# Reviewing a minibinder interface on a Paenibacillus DUF309 protein

A lone tryptophan sits among the aromatic, aliphatic and charged side chains of a largely helical site on the target, a DUF309 domain-containing protein from Paenibacillus. The structures and binding outcomes described here all came from computation, and none was measured.

Target sequence: MDKYPKAYVEYLVAYHAERDYFECHEIMEEHWKSEPGSPYRGAWLGLIQLAVGQYHERRGNLAGARKMTAGALRHLEREPLAELGLAGEELLARLRERLSSLEAAGAGGERTFRDLDLPITDERLLQACLAALPDAGSGWGKPSDPAANWLLHKHKLRDRSEVIRERERQRLLREQARLRQKGGRSE

Starting 63-residue binder: DDEQLIKMLLDELKEDDPDLYEKVKEIVESGKGVLENILEALKENKSRYYFFFKLYVEEDEEQ

Predicted complex (target, then binder):
Amino acid sequence: MDKYPKAYVEYLVAYHAERDYFECHEIMEEHWKSEPGSPYRGAWLGLIQLAVGQYHERRGNLAGARKMTAGALRHLEREPLAELGLAGEELLARLRERLSSLEAAGAGGERTFRDLDLPITDERLLQACLAALPDAGSGWGKPSDPAANWLLHKHKLRDRSEVIRERERQRLLREQARLRQKGGRSE
Amino acid sequence: DDEQLIKMLLDELKEDDPDLYEKVKEIVESGKGVLENILEALKENKSRYYFFFKLYVEEDEEQ
């Protein structure tokens, strides 16, 4: 692919620099709808499911994570991932490992969420992503914010008298409202 | 499990769209065609959660 869609670059930035998997899904959904004849529609759908799988896993919905990760694998394994500037075999291996880990989670093992990074091989794609970062020196590849993960699980934790982060709940809601405005991408 | 997904949706809607939250809550309490009726309610109200929920429902139908 000689020119990467703007939405694909934006997806990769939200995915790796912001870890905003819900935003990833909104960006790519809009793109997927706008190009019904694209030869890459299956790839866009697979990338949507990948981000949604990460969203579910980070929030502790492992059944939803397993379902979406399996769907992402089914779609992406049929796609020309090298044309997307990705190490296709590496990405598929990472997805298979993640799916296996999610299937094993019902065995009662202890589990900590880890972001599944997309292996970019095309330097032009990487440079386009870095140029689009919100701030110079933004943390490309930084792990998900532990406070955001804690806040997303807050509902379950309140039964155990965990109220220290009520202010963080309000911050998250404002962040989601801001992301709804960013859902048109333009930020 | 469907219950976790529905619970997460209700938690998001309670803050984001309280009117739609009440509609979805009534659908859950009815207990009949819950996933399909939730999906329809999200679609009719142009909710940002529509496609998110649709992906879940359509994967079940393909399996």

Initially, the binder's helix 4 laid Phe51, Phe52 and Leu55 against a target surface that included Phe22, Trp32, Ile48, Val52 and Met68, while helix 1 met the target's Arg59 and Asn61. Each candidate carried binder mutations made on the working design, the best so far, and was compared with it.

## The central patch and neighboring loop

F52S+L55Q made the binder much less likely to bind, by the model. Phe52 had rested against the target's Phe22, His25, Val52, Tyr55 and His56, and Leu55 against its Gln49 and Met68. With both turned polar, no reliable pose emerged, probably because too much hydrophobic contact was removed.

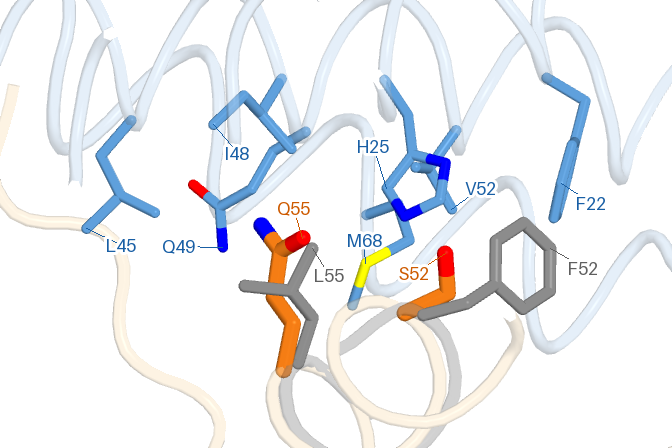
F52S+L55Q laid onto the earlier pose near target Phe22, Val52 and Met68, with old side chains gray, new ones orange and target residues blue. These views use one predicted model apiece and draw its polar contacts as dashes; the text follows the consensus of the predictions, so the two can differ.

With R48E, predicted affinity was far lower. The binder's loop residue Arg48 had touched target Phe22 and formed a salt bridge with target Glu26. The candidate could not be placed confidently, plausibly because the mutation brought one carboxylate up against another.

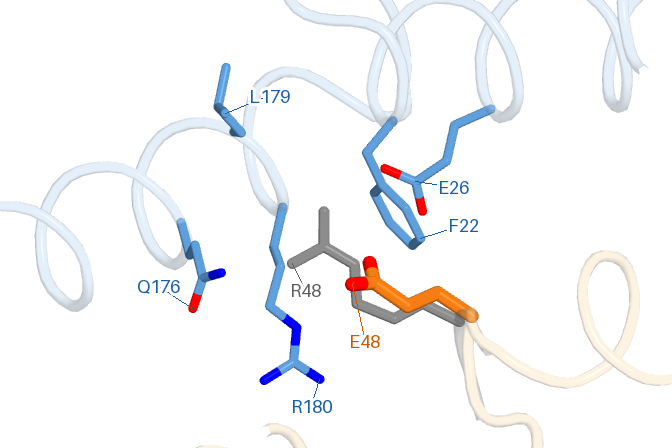
R48E laid onto the earlier pose beside target Phe22 and Glu26.

## The binder's N-terminal side

D1P+D16S left predicted affinity about the same. Asp1 had only grazed the target's Asn61 and Ala63, and proline grazed just Ala63. Position 16, in helix 1, made no lasting contact in either form.

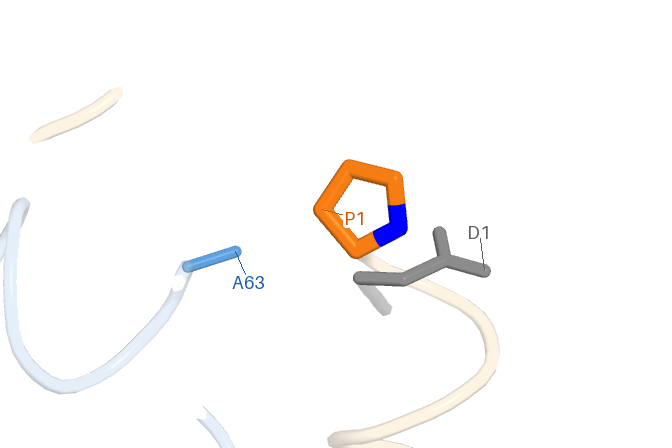
D1P beside target Ala63.

K7I+D11N was about as likely to bind as the working design, by the model. The pose shifted, but neither helix 1 position engaged the target steadily before or after. The starting sequence remained the working design.

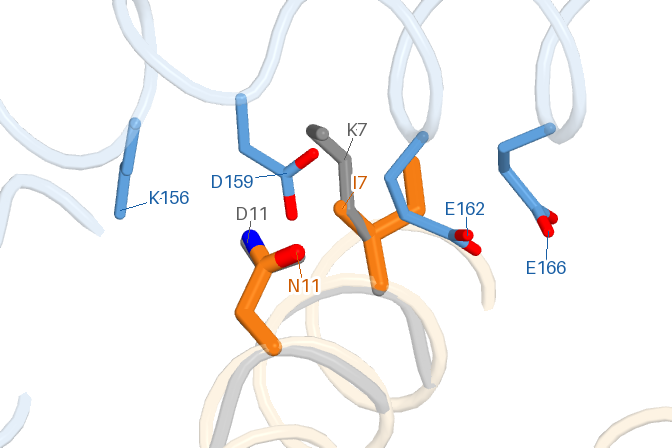
K7I+D11N, with the old binder laid onto the new pose, near target Lys156, Asp159 and Glu162.

## Along helix 4

Predicted affinity was higher with E62R, which entered the working design. Glu62 had made no stable contact, whereas arginine lay against the target's Arg74. Binder Glu59 meanwhile lost its packing on target Lys67. Arginines can stack despite their like charges, but the contacts did not clearly explain the gain.

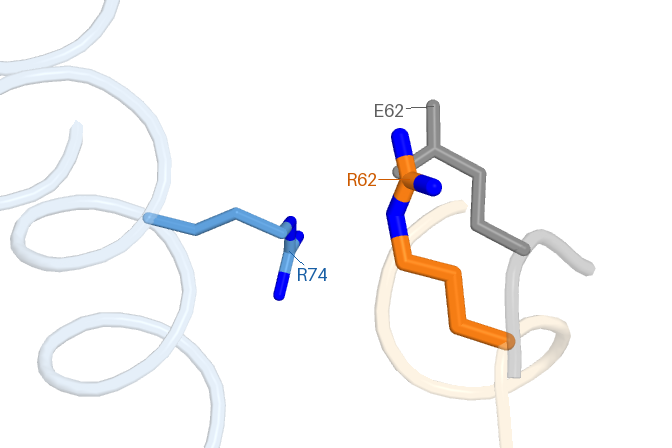
E62R beside target Arg74.

F51Y+L55I was less likely to bind, by the model. Tyr51 kept the phenylalanine's contacts with target Glu29 and Trp32 but lost Ile48. Ile55 settled against target Ile48 and Gln49, where leucine had been only loosely engaged, and binder Arg62 stopped packing on target Arg74. The added hydroxyl may have suited this patch poorly, though the two mutations were not separated.

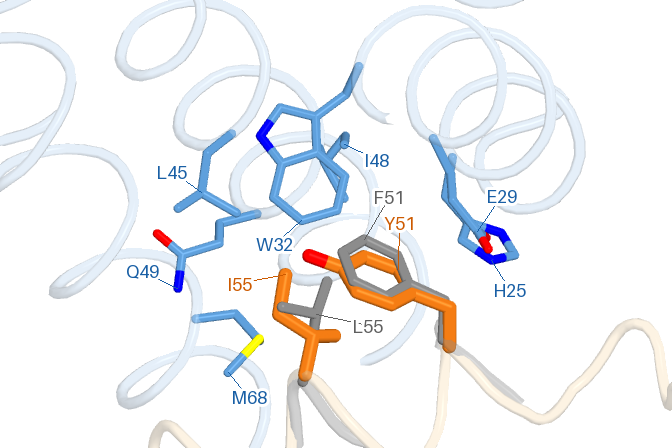
F51Y+L55I among target Glu29, Trp32, Ile48 and Gln49.

F52M gave higher predicted affinity and was kept. Methionine retained the target's Phe22, His25, Val52 and Tyr55 while giving up His56, and binder Arg48 and Tyr49 gained contact with target His155. A flexible hydrophobic chain may have fitted this pocket more easily than a rigid ring.

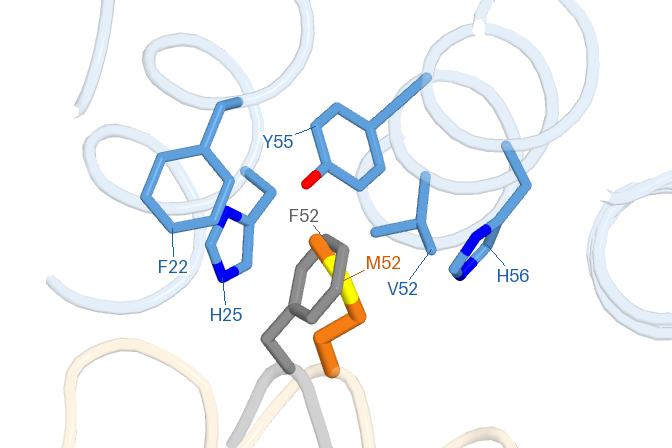
F52M among target Phe22, His25, Val52, Tyr55 and His56.

After E59Q, predicted affinity was lower. Glutamine preserved the hydrogen bond to target Gln49 and packed on Lys67 instead of Met68, but the salt bridge to Arg74 disappeared. Binder Arg62 also left that arginine, and a new backbone hydrogen bond from binder Tyr56 to target Lys67 did not compensate. The negative charge probably both held Arg74 and made a second arginine tolerable nearby.

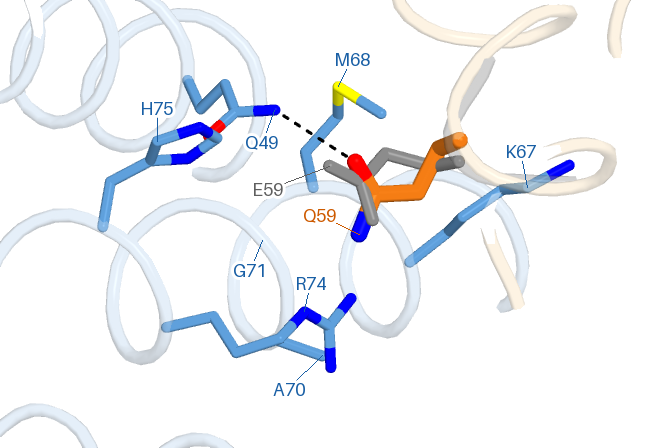
E59Q near target Gln49, Lys67, Met68 and Arg74.

## Where helices 1 and 4 meet the target

By the model, M8T+M52Y was less likely to bind. Met8 had packed on target Arg59 and Asn61, while threonine only brushed Arg59. Tyr52 kept methionine's partners and regained target His56. Elsewhere, binder Arg48 lost its hold on target His155, and binder Glu12 its salt bridge to Lys156. The result fitted a preference for methionine over a ring at 52, although Thr8 could also have been responsible.

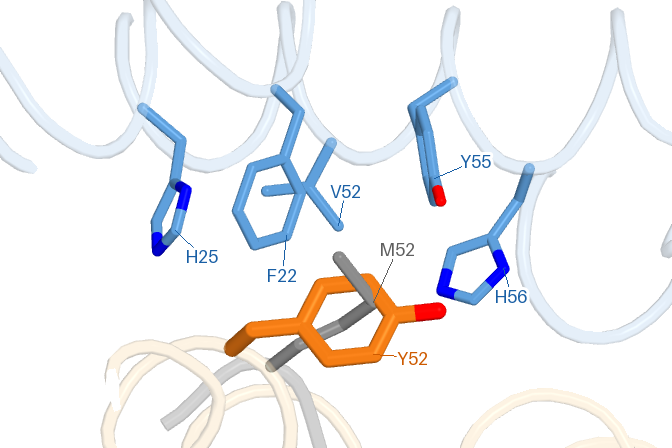
M52Y among target Phe22, His25, Val52, Tyr55 and His56.

L5M+M8D was more likely to bind, by the model, and both mutations were carried forward. Met5 packed on target His56, which leucine had scarcely reached, while Asp8 only skimmed target Arg59 and Asn61. Binder Asp1 gained packing on target Ala63 and binder Glu12 on Arg59, though the His155 contacts were lost. Either methionine's reach or an acid near Arg59 may have helped.

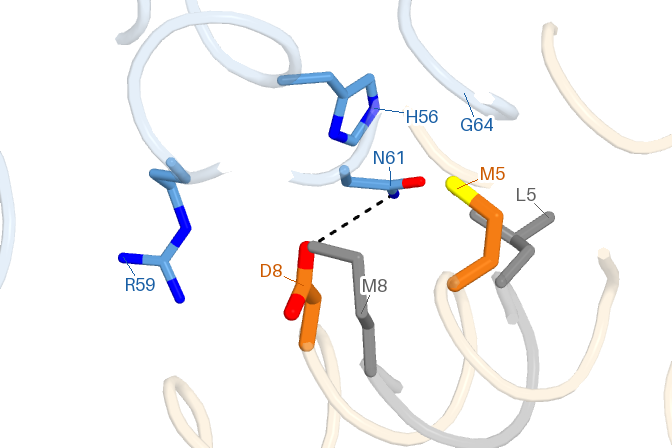
L5M+M8D near target His56, Arg59 and Asn61.

## The polar rim and nearby packing

Predicted affinity hardly moved with E12D+L55I. The shorter Asp12 kept the salt bridge to target Arg59 but lost its packing there and the hydrogen bond to target Tyr55. Ile55 held target Met68 but not Leu45, and binder Tyr56 and Glu59 gained nearby contacts. This tolerance of isoleucine hinted that F51Y had caused the earlier decline, albeit in a different background.

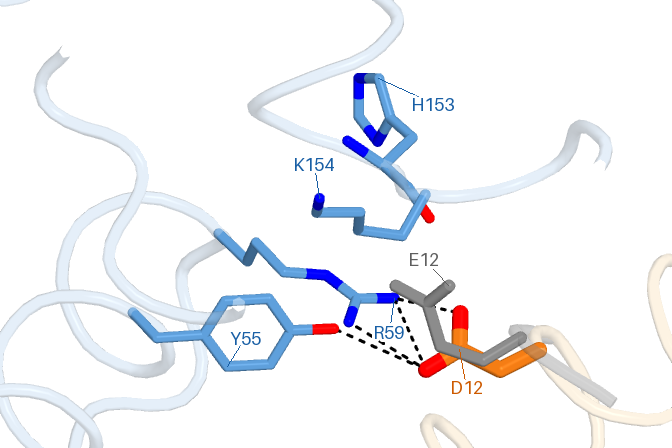
E12D beside target Tyr55 and Arg59.

L55R+D60E was far less likely to bind, by the model. Leu55 had packed on target Leu45 and Met68, and Asp60 had paired with target Lys67. No dependable pose remained. Since glutamate preserved the charge at 60, the likelier cause was an arginine forced into hydrophobic surroundings.

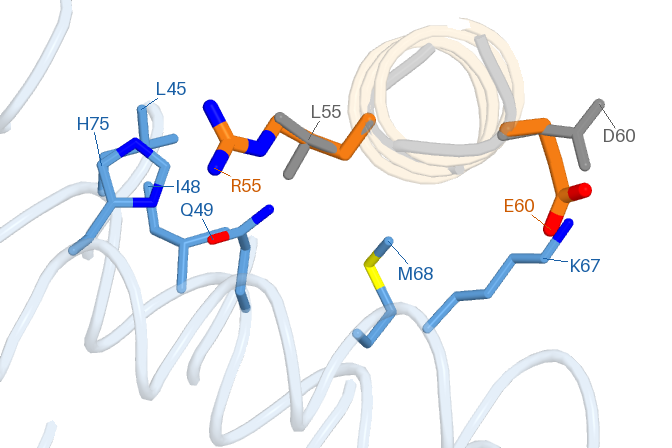
L55R+D60E laid onto the earlier pose near target Leu45, Lys67 and Met68.

E15D made no real difference to predicted affinity. On helix 1, Glu15 had touched target Lys154, and aspartate merely grazed Lys156, suggesting that little depended on this peripheral contact.

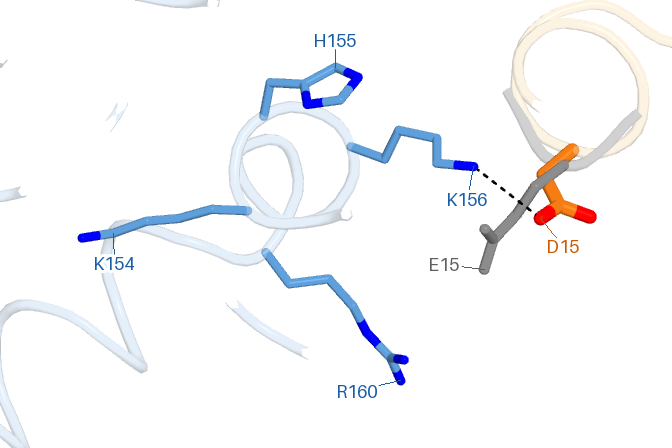
E15D near target Lys154 and Lys156.

For E12Q+D60S, predicted affinity was higher, and the pair joined the working design. Gln12 kept the hydrogen bond to target Tyr55 and the packing on Arg59, and added packing on Tyr55. Ser60 hardly reached target Lys67. Both positions gave up salt bridges, which may have been worth little, as is common near solvent. Neither mutation could be credited alone.

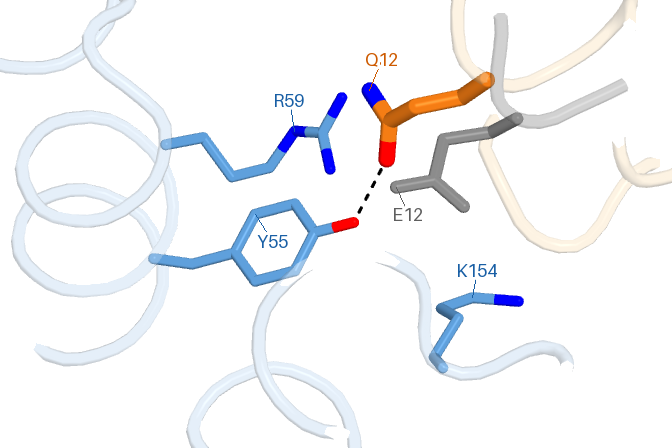
E12Q beside target Tyr55 and Arg59.

## The outer edges of the site

Q4M+E15R left the binder about equally likely to bind, by the model. In helix 1, Met4 traded glutamine's hydrogen bond to the target's Ala63 backbone for packing across Asn61, Leu62 and Ala63. Arg15 hydrogen-bonded to target His153 and, through the backbone, to Lys156, where glutamate had by then no steady partner. Repulsion from that lysine may have offset the added contacts.

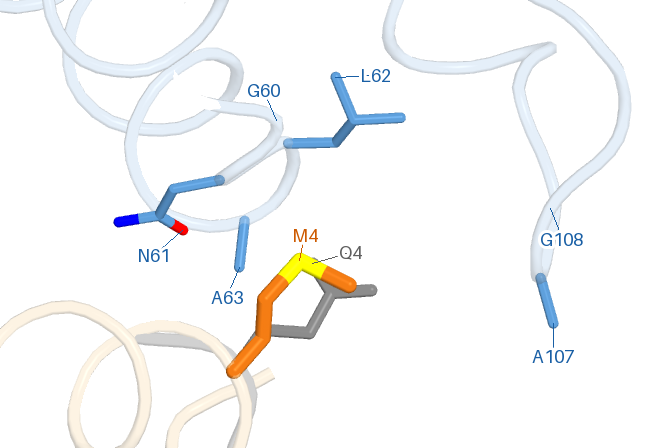
Q4M beside target Asn61, Leu62 and Ala63.

Predicted affinity was also essentially unchanged with Q4E+R48S. Glu4 hydrogen-bonded to the target backbone at Leu62 as well as Ala63, while binder Asp1 lost target Ala63 and Arg66. Ser48 still touched target Phe22 but had no salt bridge to Glu26. Unless Glu4 masked a loss, this suggested that R48E had suffered more from repulsion than from the missing bridge.

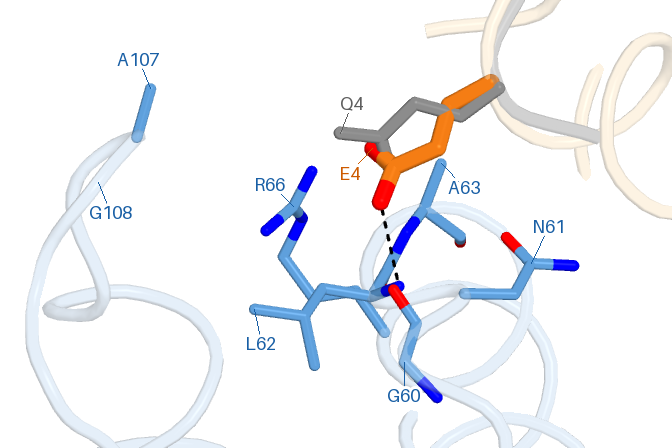
Q4E near target Asn61, Leu62, Ala63 and Arg66.

E15K left predicted affinity level. Lysine only brushed target His153, adding little to a position that had lacked a stable contact.

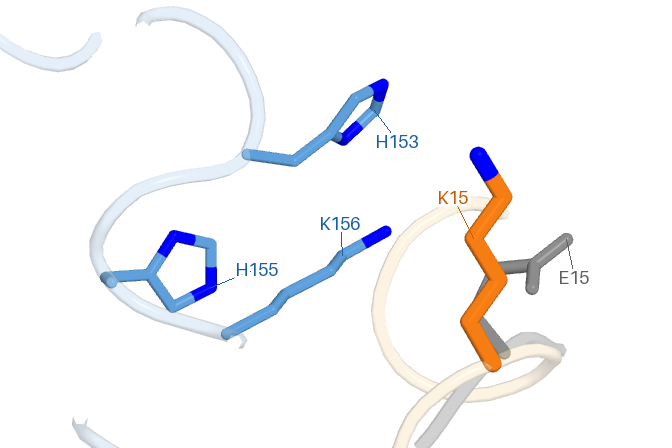
E15K near target His153 and Lys156.

## What the target wants from a binder

The best design overall carried L5M+M8D+E12Q+F52M+D60S+E62R. Its predicted affinity was much higher than that of the start, and its interface was modelled with confidence, including a salt bridge between binder Asp8 and target Arg59.

Final sequence: DDEQMIKDLLDQLKEDDPDLYEKVKEIVESGKGVLENILEALKENKSRYYFMFKLYVEESERQ

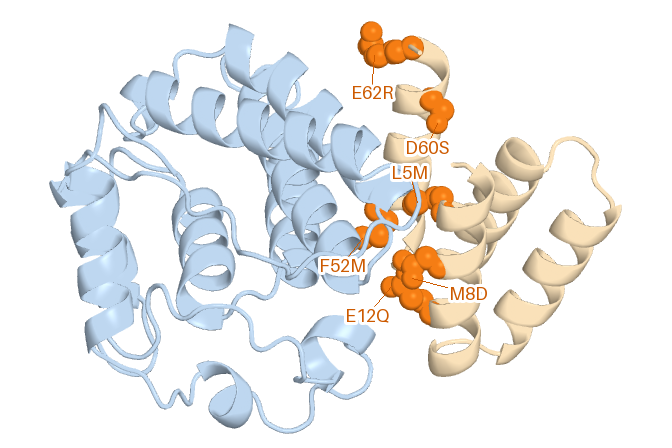
The final complex, with the target pale blue, the binder pale orange and side chains that differ from the start shown as orange spheres.

The predictions favored a hydrophobic center on helix 4: phenylalanine at binder position 51 against target Trp32 and Ile48, methionine at 52 against target Phe22 and Val52, and leucine or isoleucine at 55 against target Met68. Beside it, they favored glutamate at binder position 59 and arginine at 62, both meeting target Arg74.

On helix 1, they favored Met5 near target His56, Asp8 near target Arg59 and Gln12 against target Tyr55, along with Ser60 on helix 4, although these gains all came in pairs. Binder positions 1, 4, 7, 11, 15 and 16 tolerated the changes tried. The predictions argued against an acid at binder position 48 and against removing the charge at 59 and, on evidence from paired mutations, against polar or charged side chains in the hydrophobic center.